# Residue-level notes on a 73-residue minibinder against a putative archaeal transposase

## Starting design and its placement

The target is a putative transposase from Archaea, a protein of the kind that moves DNA segments; the chain used here may be only one domain of it.

Target sequence: MEYKSTRHAKYLCNYHFVWIPKYHRDVLIGDVAEYTKEVLKSIAEELGCEIIALEVMPDHIHLFVNCPPRYSPSYLANYFKGKSARLVLKKFPELRKHTEGKTLYQKLPCINSW

Starting binder sequence: EITLEEFLEKFKEIKKEYDPEKDELMIMIIELPNGNIKVIIEEGGKKYIFKFKSNENLKAFKIAKELIEILSQ

The two are predicted to dock like this:
Amino acid sequence: MEYKSTRHAKYLCNYHFVWIPKYHRDVLIGDVAEYTKEVLKSIAEELGCEIIALEVMPDHIHLFVNCPPRYSPSYLANYFKGKSARLVLKKFPELRKHTEGKTLYQKLPCINSW
Amino acid sequence: EITLEEFLEKFKEIKKEYDPEKDELMIMIIELPNGNIKVIIEEGGKKYIFKFKSNENLKAFKIAKELIEILSQ
């Protein structure tokens, strides 16, 4: 883990997000993996979330975050996933060949189940 | 509400239906302050919602590890 584990106030929520590059491709390697980590850390700071654990593997991302309760899980998932995909594709445009011109990850529909 | 074992069996079935050439898979595991856990899975435009009661032996981290193990197969 690249982040030290911390415990915050009892009113904050913990979320595990797992997502996979489109077509299950092993695109998250080398400089792409490093930049993806940097971007996800920056997004967490923007939202006031604290990363408890972050693993970027060639074919999936596992993000464990402690976040304020004002964010829905669907909002967080789409924000982390969507924004990181845009920034990674902007820095590494050659990846668009592997995604057939689509986004790096498919967006999930919003889920408000409660 | 379901057990971890029942959930993992259902997840394996969802994974069998998953076509990585056409679809995307997203998993959200939410650990609430009271210790209750909710898992939301989005696959191919379908969504599945699973709820677990608070249990000192069942943590979101354990569920995440089990799912990653299955995804790695």

Both the structures and the binding outcomes described here come from computation; none has been measured in the laboratory.

The binder's first strand lies along a target strand. Binder residues Ile27, Ile29 and Glu31 form backbone-to-backbone hydrogen bonds with target Val18, His16 and Asn14. Between them, binder Met26, Met28 and Ile30 point toward a largely greasy surface that includes target Phe17, Trp19, Ala77, Pro73 and Leu108. Binder Glu24, in the preceding loop, forms a salt bridge with target Lys81. Binder Lys38, Ile40 and Glu42 line a second strand near target Trp114 and Leu108, while the last helix brings Phe61, Ala64 and Ile68 to target His16 and His62.

Each step below applies one or more substitutions to the working design, meaning the best design so far.

## Step 1: Y18F

Binding-wise, the Y18F variant is predicted to be essentially unchanged, and the working design stays as it was. Binder residue 18 sits in the loop before the first strand. As tyrosine it rests against target His24; as phenylalanine it turns to target Ile20. One aromatic contact replaces another, which may be why little changes.

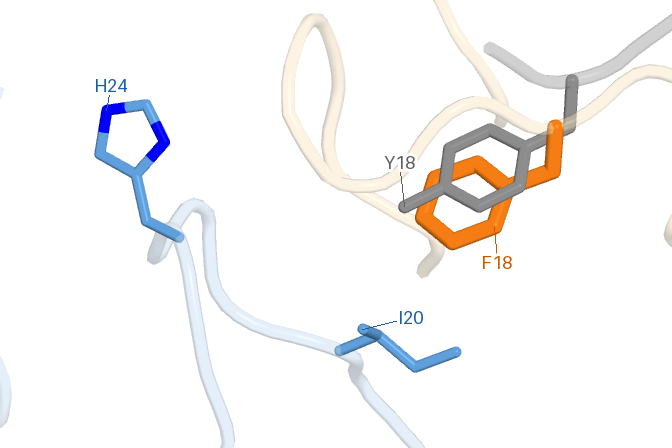
Close-up of Y18F, with the old side chain in gray, the new one in orange, and target residues Ile20 and His24 in blue. Throughout, dashed lines are the polar contacts of just the one model drawn; the text follows the consensus of the predictions, so the two can differ.

## Step 2: E42L

The E42L variant shows better predicted binding and becomes the working design. Residue 42 lies on the binder's second strand. Its glutamate sits against target Leu108, Pro109 and Ile111, all nonpolar; the new leucine keeps only the Leu108 contact. Elsewhere, binder Met28 also reaches Leu108 and binder Leu71 reaches target Ile20. A plausible reason is that leucine suits greasy surroundings better than a charged side chain does.

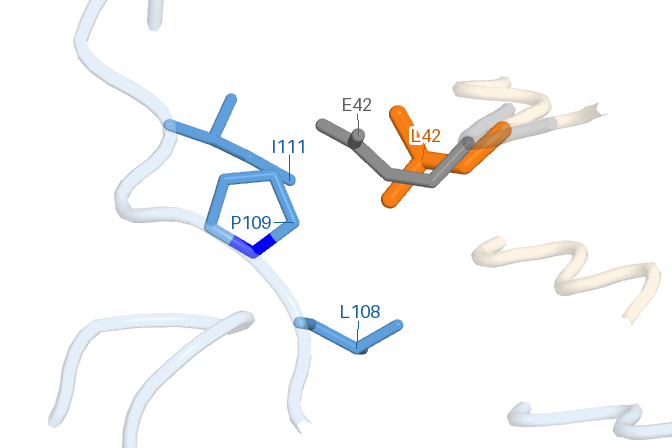
Close-up of E42L beside target residues Leu108, Pro109 and Ile111.

## Step 3: P20M/M26G

Once P20M/M26G is introduced, the interaction between binder and target is predicted to weaken greatly, so neither substitution is kept. In the working design, binder Pro20 makes a backbone hydrogen bond with target Tyr23 and touches target His24. Binder Met26, on the first strand, fills a space among target Phe17, Trp19 and Leu108. The model no longer places the variant reliably, so its new contacts cannot be read. Glycine has no side chain to fill the space methionine occupied, a likely contributor, though the two changes are not separated.

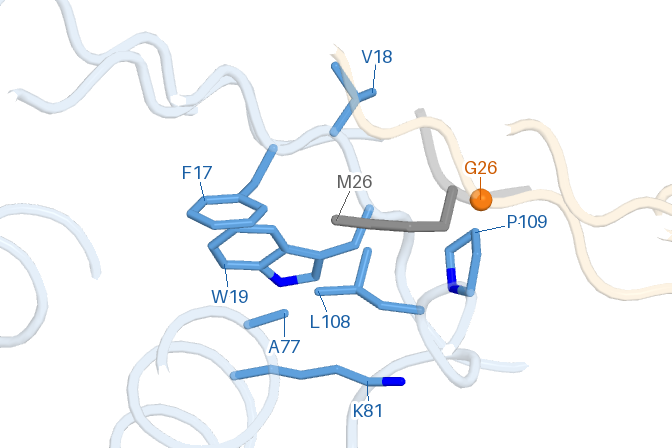
Close-up of M26G, with target residues including Phe17, Trp19, Ala77, Lys81 and Leu108.

## Step 4: E24K/K38L/A60L

For the E24K/K38L/A60L variant, the predicted binding affinity declines sharply, and the working design stands. Before the change, binder Glu24 pairs with target Lys81 and hydrogen-bonds to target Gln106. Binder Lys38 bonds to the backbone of target Ser113 and lies on target Trp114, and binder Ala60 only grazes target His16. No dependable placement emerges for the variant. Lysine at 24 would put a positive charge where the target already has one, a probable cost, but the shares of the three substitutions remain unknown.

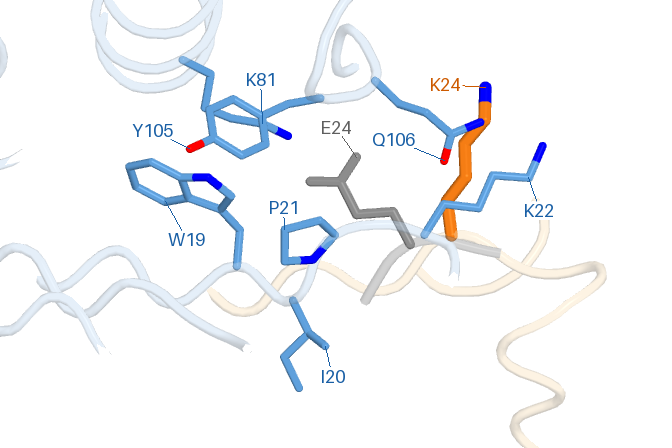
Close-up of E24K, with the variant laid onto the earlier design's pose, near target residues including Lys81, Tyr105 and Gln106.

## Step 5: I27P

Binding-wise, the I27P variant is predicted to be severely impaired and is not carried forward. Binder Ile27 is in the first strand, where its backbone bonds with that of target Val18 and its side chain rests on the same residue. With proline, the predicted arrangement is no longer reliable. Proline lacks the backbone hydrogen that other residues offer, so it is probably a poor fit for a strand held by backbone pairing.

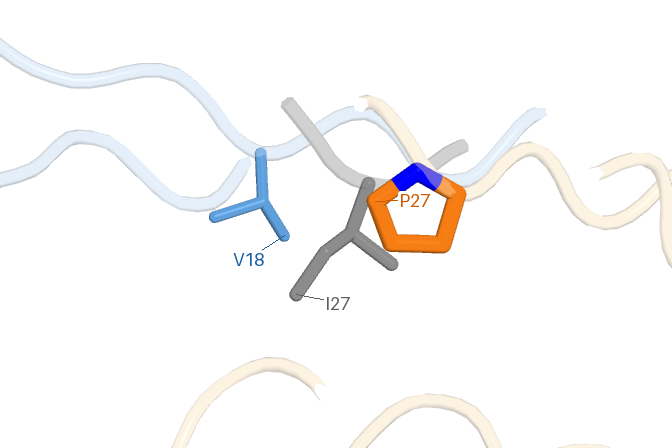
Close-up of I27P beside target residue Val18.

## Step 6: E24Y/L71W

The E24Y/L71W variant shows poorer predicted binding, leaving the working design in place. Tyrosine at binder position 24 still lies against target Gln106 and adds Pro109, but the salt bridge to target Lys81 is gone. On the last helix, tryptophan at 71 keeps leucine's contact with target Ile20. Binder Lys38 also loses its contact with target Trp114. The missing charge pair may explain part of the decline, although the paired substitutions leave this open.

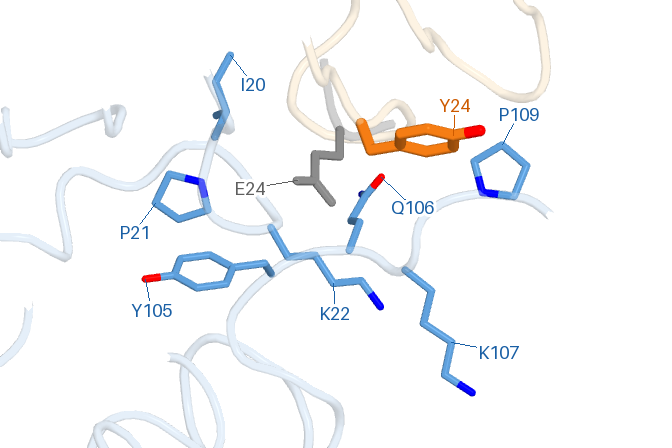
Close-up of E24Y, with target residues including Ile20, Gln106, Lys107 and Pro109.

## Step 7: K38E

Once K38E is introduced, the interaction between binder and target is predicted to weaken, and lysine is retained. Binder Lys38, on the second strand, hydrogen-bonds to the backbone of target Ser113 and lies against target Trp114. The glutamate variant has no dependable placement to compare. Reversing the charge probably disfavors the arrangement lysine had made.

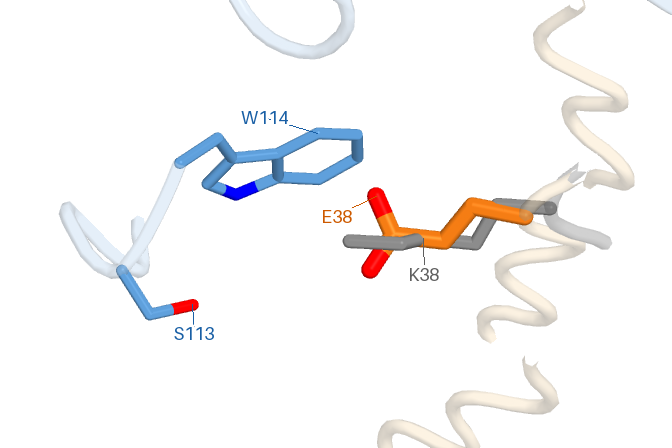
Close-up of K38E beside target residues Ser113 and Trp114.

## Step 8: K22Y

For the K22Y variant, the predicted binding affinity declines, so the working design is unchanged. Binder Lys22 is a loop residue with only marginal contact with the target's own Lys22. The tyrosine version is not placed reliably, and so slight a starting contact does not explain the loss.

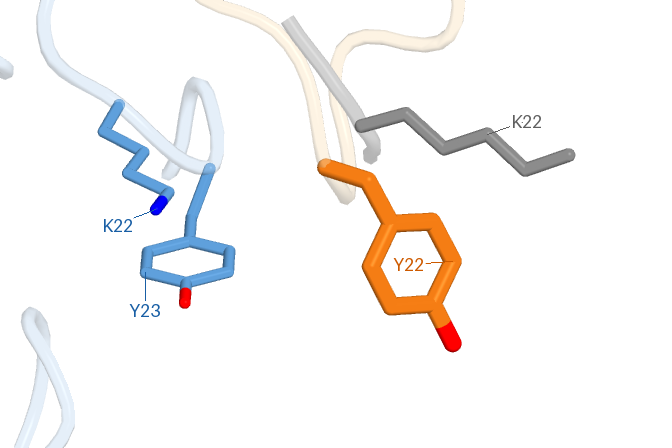
Close-up of K22Y beside target residues Lys22 and Tyr23.

## Step 9: P20R

Binding-wise, the P20R variant is predicted to be improved, and it becomes the working design. Binder Pro20, in the loop, had a backbone hydrogen bond with target Tyr23 and a contact with target His24. Arginine gives these up for a salt bridge with target Asp59 and a hydrogen bond to that residue's backbone. The pairing of opposite charges is a reasonable explanation for the gain.

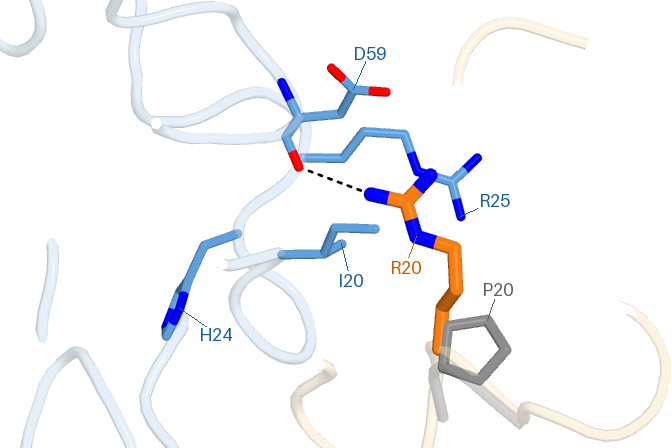
Close-up of P20R, with target residues Ile20, His24, Arg25 and Asp59.

## Step 10: L32Y/A60S

The L32Y/A60S variant shows about the same predicted binding, and neither substitution is adopted. Binder residue 32, at the end of the first strand, stays at the fringe of target Cys13 with either side chain. On the helix, serine at 60 gains a hydrogen bond to target His16. Meanwhile, binder Glu24 loses its salt bridge with target Lys81. These changes may offset one another.

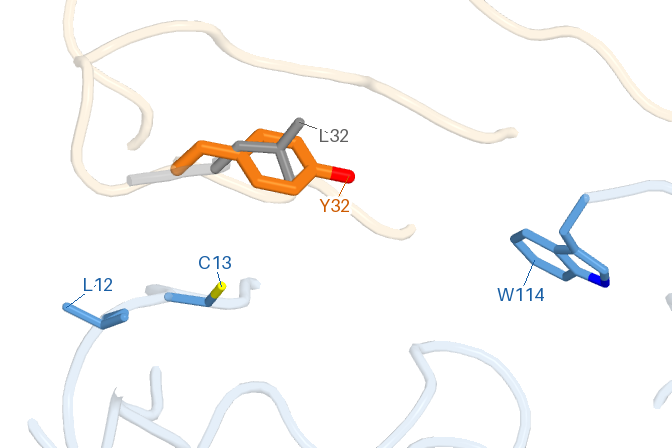
Close-up of L32Y, with target residues Leu12, Cys13 and Trp114.

## Step 11: D23G/I27V

Once D23G/I27V is introduced, the interaction between binder and target is predicted to weaken drastically, and the working design remains. Binder Asp23 is a loop residue at the edge of target Lys22 and Gln106; binder Ile27 pairs with target Val18 along the strand. The variant has no reliable placement. Valine is only slightly smaller than isoleucine, and the earlier contacts do not show which substitution is responsible.

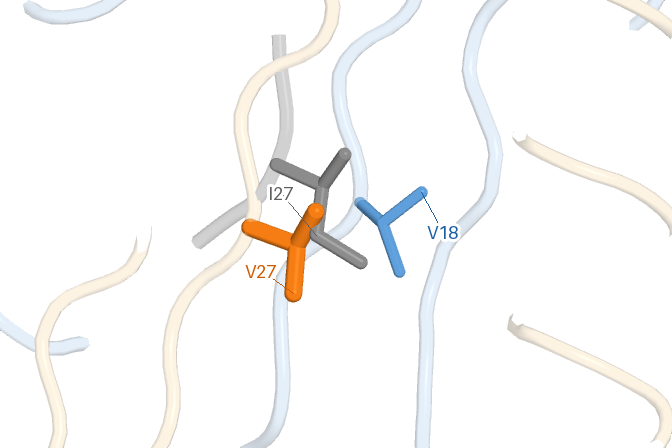
Close-up of I27V beside target residue Val18.

## Step 12: Y18F/A60S/F61T

For the Y18F/A60S/F61T variant, the predicted binding affinity improves greatly, and all three substitutions enter the working design. Binder Phe18 now rests firmly on target Ile20, which tyrosine had only brushed. Ser60 hydrogen-bonds to target His16, and Thr61 replaces a phenylalanine at the margin of His16 with a contact on target Phe64. Better local fit may contribute. Y18F alone made little difference in an earlier background, and F61T has not been tried by itself, so the gain belongs to the set.

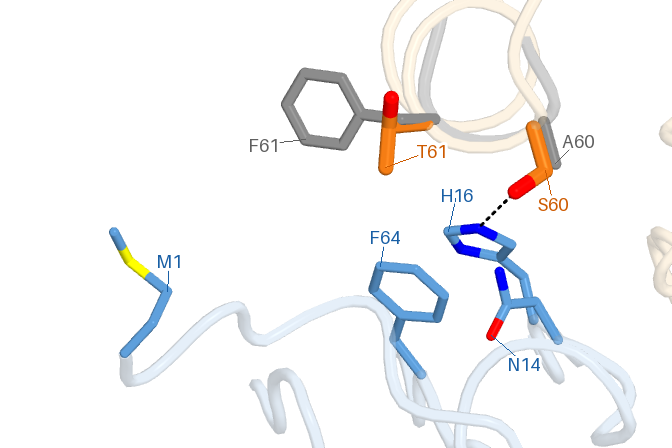
Close-up of F61T and A60S, with target residues Met1, Asn14, His16 and Phe64.

## Step 13: S72R

Binding-wise, the S72R variant is predicted to be about unchanged and is not adopted. Binder Ser72, near the end of the last helix, has no lasting contact with the target. Arginine there forms a salt bridge with target Asp59 and lies on target His60. Binder Arg20 already serves Asp59, so the added charge pair may be partly redundant.

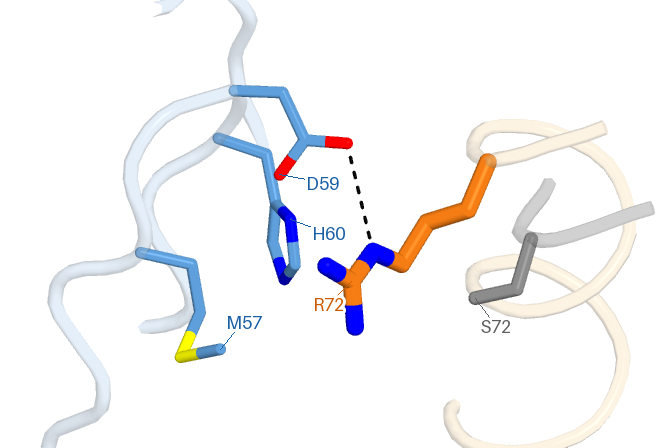
Close-up of S72R beside target residues Met57, Asp59 and His60.

## Step 14: K22Q

The K22Q variant shows nearly unchanged predicted binding, and the working design keeps Lys22. The contact here is a hydrogen bond from the binder's backbone to target Lys22, and it survives the substitution. That fits a small effect, even though binder Glu24 loses contacts with target Gln106.

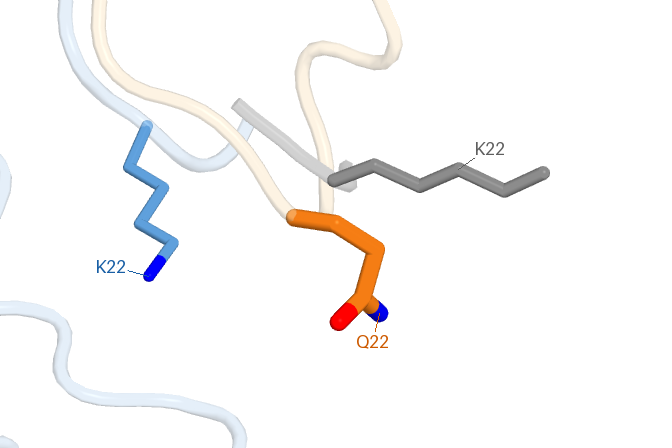
Close-up of K22Q beside target residue Lys22.

## Step 15: E24D/S72R

Once E24D/S72R is introduced, the interaction between binder and target is predicted to strengthen, and the pair is carried forward. Aspartate at binder position 24 keeps the salt bridge with target Lys81 and the contact with Gln106, while giving up a hydrogen bond to the Gln106 backbone. Arg72 again pairs with target Asp59 and rests on His60. Because S72R alone changed little, the shorter acid may matter, alone or in combination; E24D has not been isolated.

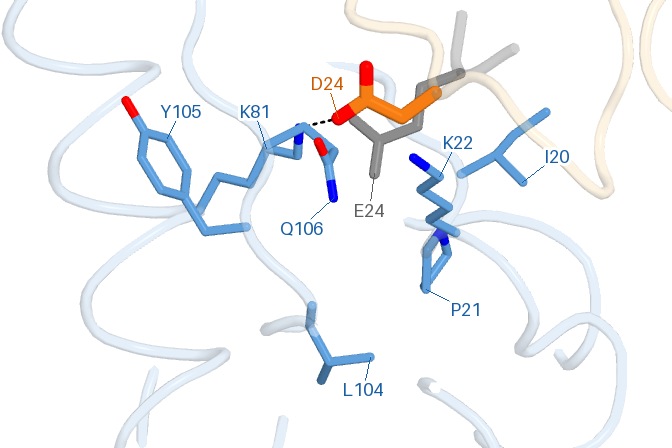
Close-up of E24D, with target residues including Lys81, Tyr105 and Gln106.

## Step 16: L71A

For the L71A variant, the predicted binding affinity declines steeply, so leucine stays. Binder Leu71, on the last helix, lies against target Ile20; alanine scarcely reaches it. Binder Arg20 also loses its hydrogen bond to the backbone of target Asp59. Loss of nonpolar bulk beside Ile20 is the likely reason.

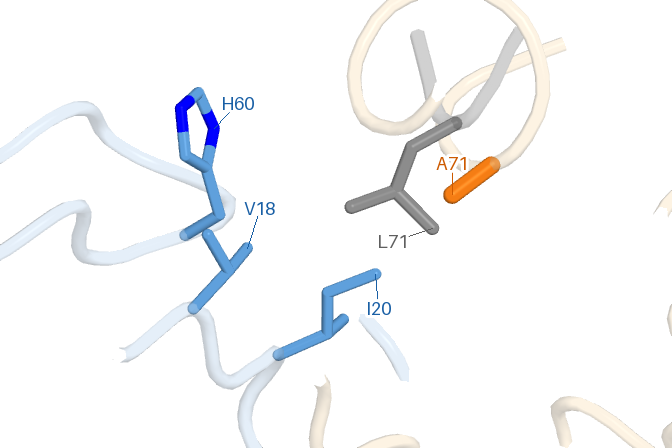
Close-up of L71A beside target residues Val18, Ile20 and His60.

## Step 17: L32Y

Binding-wise, the L32Y variant is predicted to be much the same, and the working design is kept. Binder Leu32 makes no lasting contact, whereas tyrosine settles against target Cys13. Binder Arg20 loses its hydrogen bond to the Asp59 backbone, which may cancel any benefit.

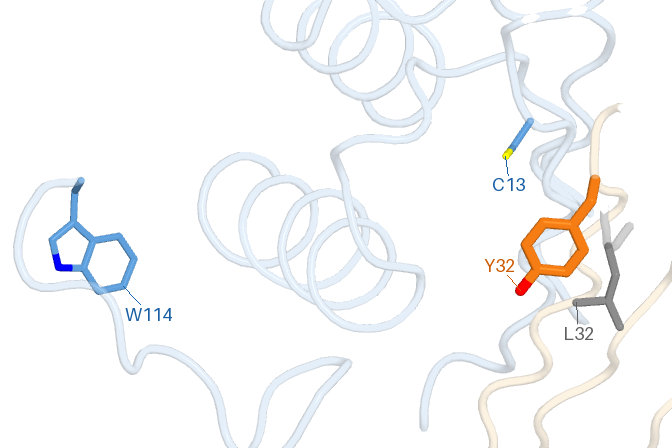
Close-up of L32Y beside target residues Cys13 and Trp114.

## Step 18: L32P/K38R/R72Q

The L32P/K38R/R72Q variant shows little change in predicted binding, and none of the three is adopted. Binder Pro32 and Arg38 make only marginal contacts, with target Cys13 and Pro73. Gln72 loses the salt bridge with target Asp59, as expected for an uncharged side chain, and only skims Asp59 and His60. Opposing effects could be hidden within the set.

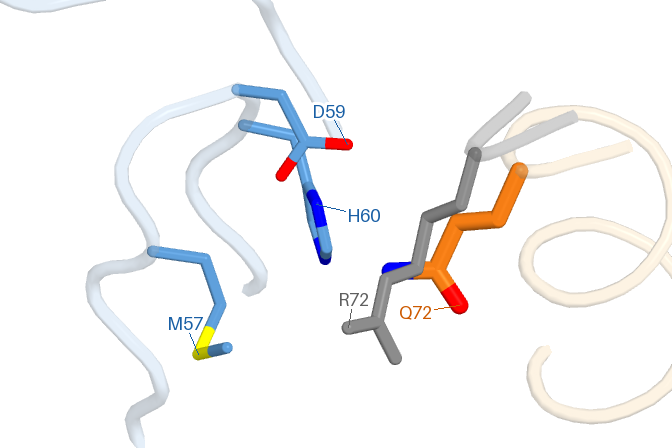
Close-up of R72Q beside target residues Met57, Asp59 and His60.

## Step 19: L42E

Once L42E is introduced, the interaction between binder and target is predicted to persist nearly unaltered, and leucine is retained. Binder Leu42 rests on target Leu108; glutamate leaves it and only skirts target Ser74. The lost contact does not translate into a clear loss, so the value of leucine here may depend on the rest of the design.

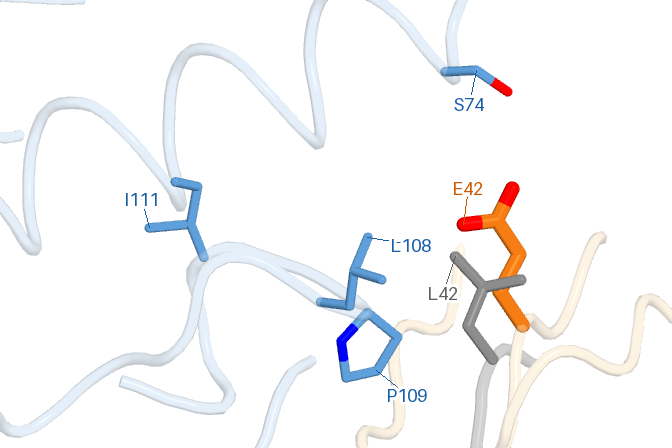
Close-up of L42E, with target residues Ser74, Leu108, Pro109 and Ile111.

## Final design

The best design overall is the one reached at step 15, predicted to bind far better than the start. It carries Y18F, P20R, E24D, E42L, A60S, F61T and S72R.

Final binder sequence: EITLEEFLEKFKEIKKEFDREKDDLMIMIIELPNGNIKVIILEGGKKYIFKFKSNENLKSTKIAKELIEILRQ

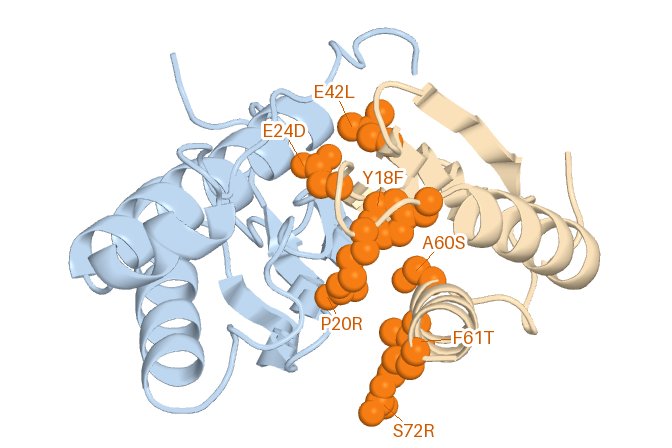
The whole final complex, with the target in pale blue, the binder in pale orange, and side chains that differ from the start shown as orange spheres.

## What this target wants from a binder

The predictions favor a first strand that pairs cleanly with target residues 14 to 18. Binder position 27 should suit a strand: proline alone is sharply unfavorable there, while the valine result is clouded by D23G. Binder Met26 fills a greasy space near target Phe17, Trp19 and Leu108, and glycine is a doubtful choice, though it was tried only alongside P20M.

Binder position 24 favors an acid facing target Lys81. Lysine and tyrosine both appear in weaker variants and aspartate in a stronger one, always with other substitutions. At position 20, arginine facing target Asp59 is favored over proline. A second arginine, at 72, seems optional.

Binder position 71 needs nonpolar bulk against target Ile20. Alanine is strongly disfavored, and tryptophan brought no gain in its one paired test. Leucine at 42 helped early, but its later replacement by glutamate cost little. Lysine at 38 should not become glutamate; arginine appears tolerable within a mixed set.

Phe18, Ser60 and Thr61 are favored as a group, without a clear leader. Position 32 is permissive, and position 22 accepts glutamine but not tyrosine. The main things to avoid are a broken pairing strand, a positive charge facing Lys81, and lost bulk beside Ile20.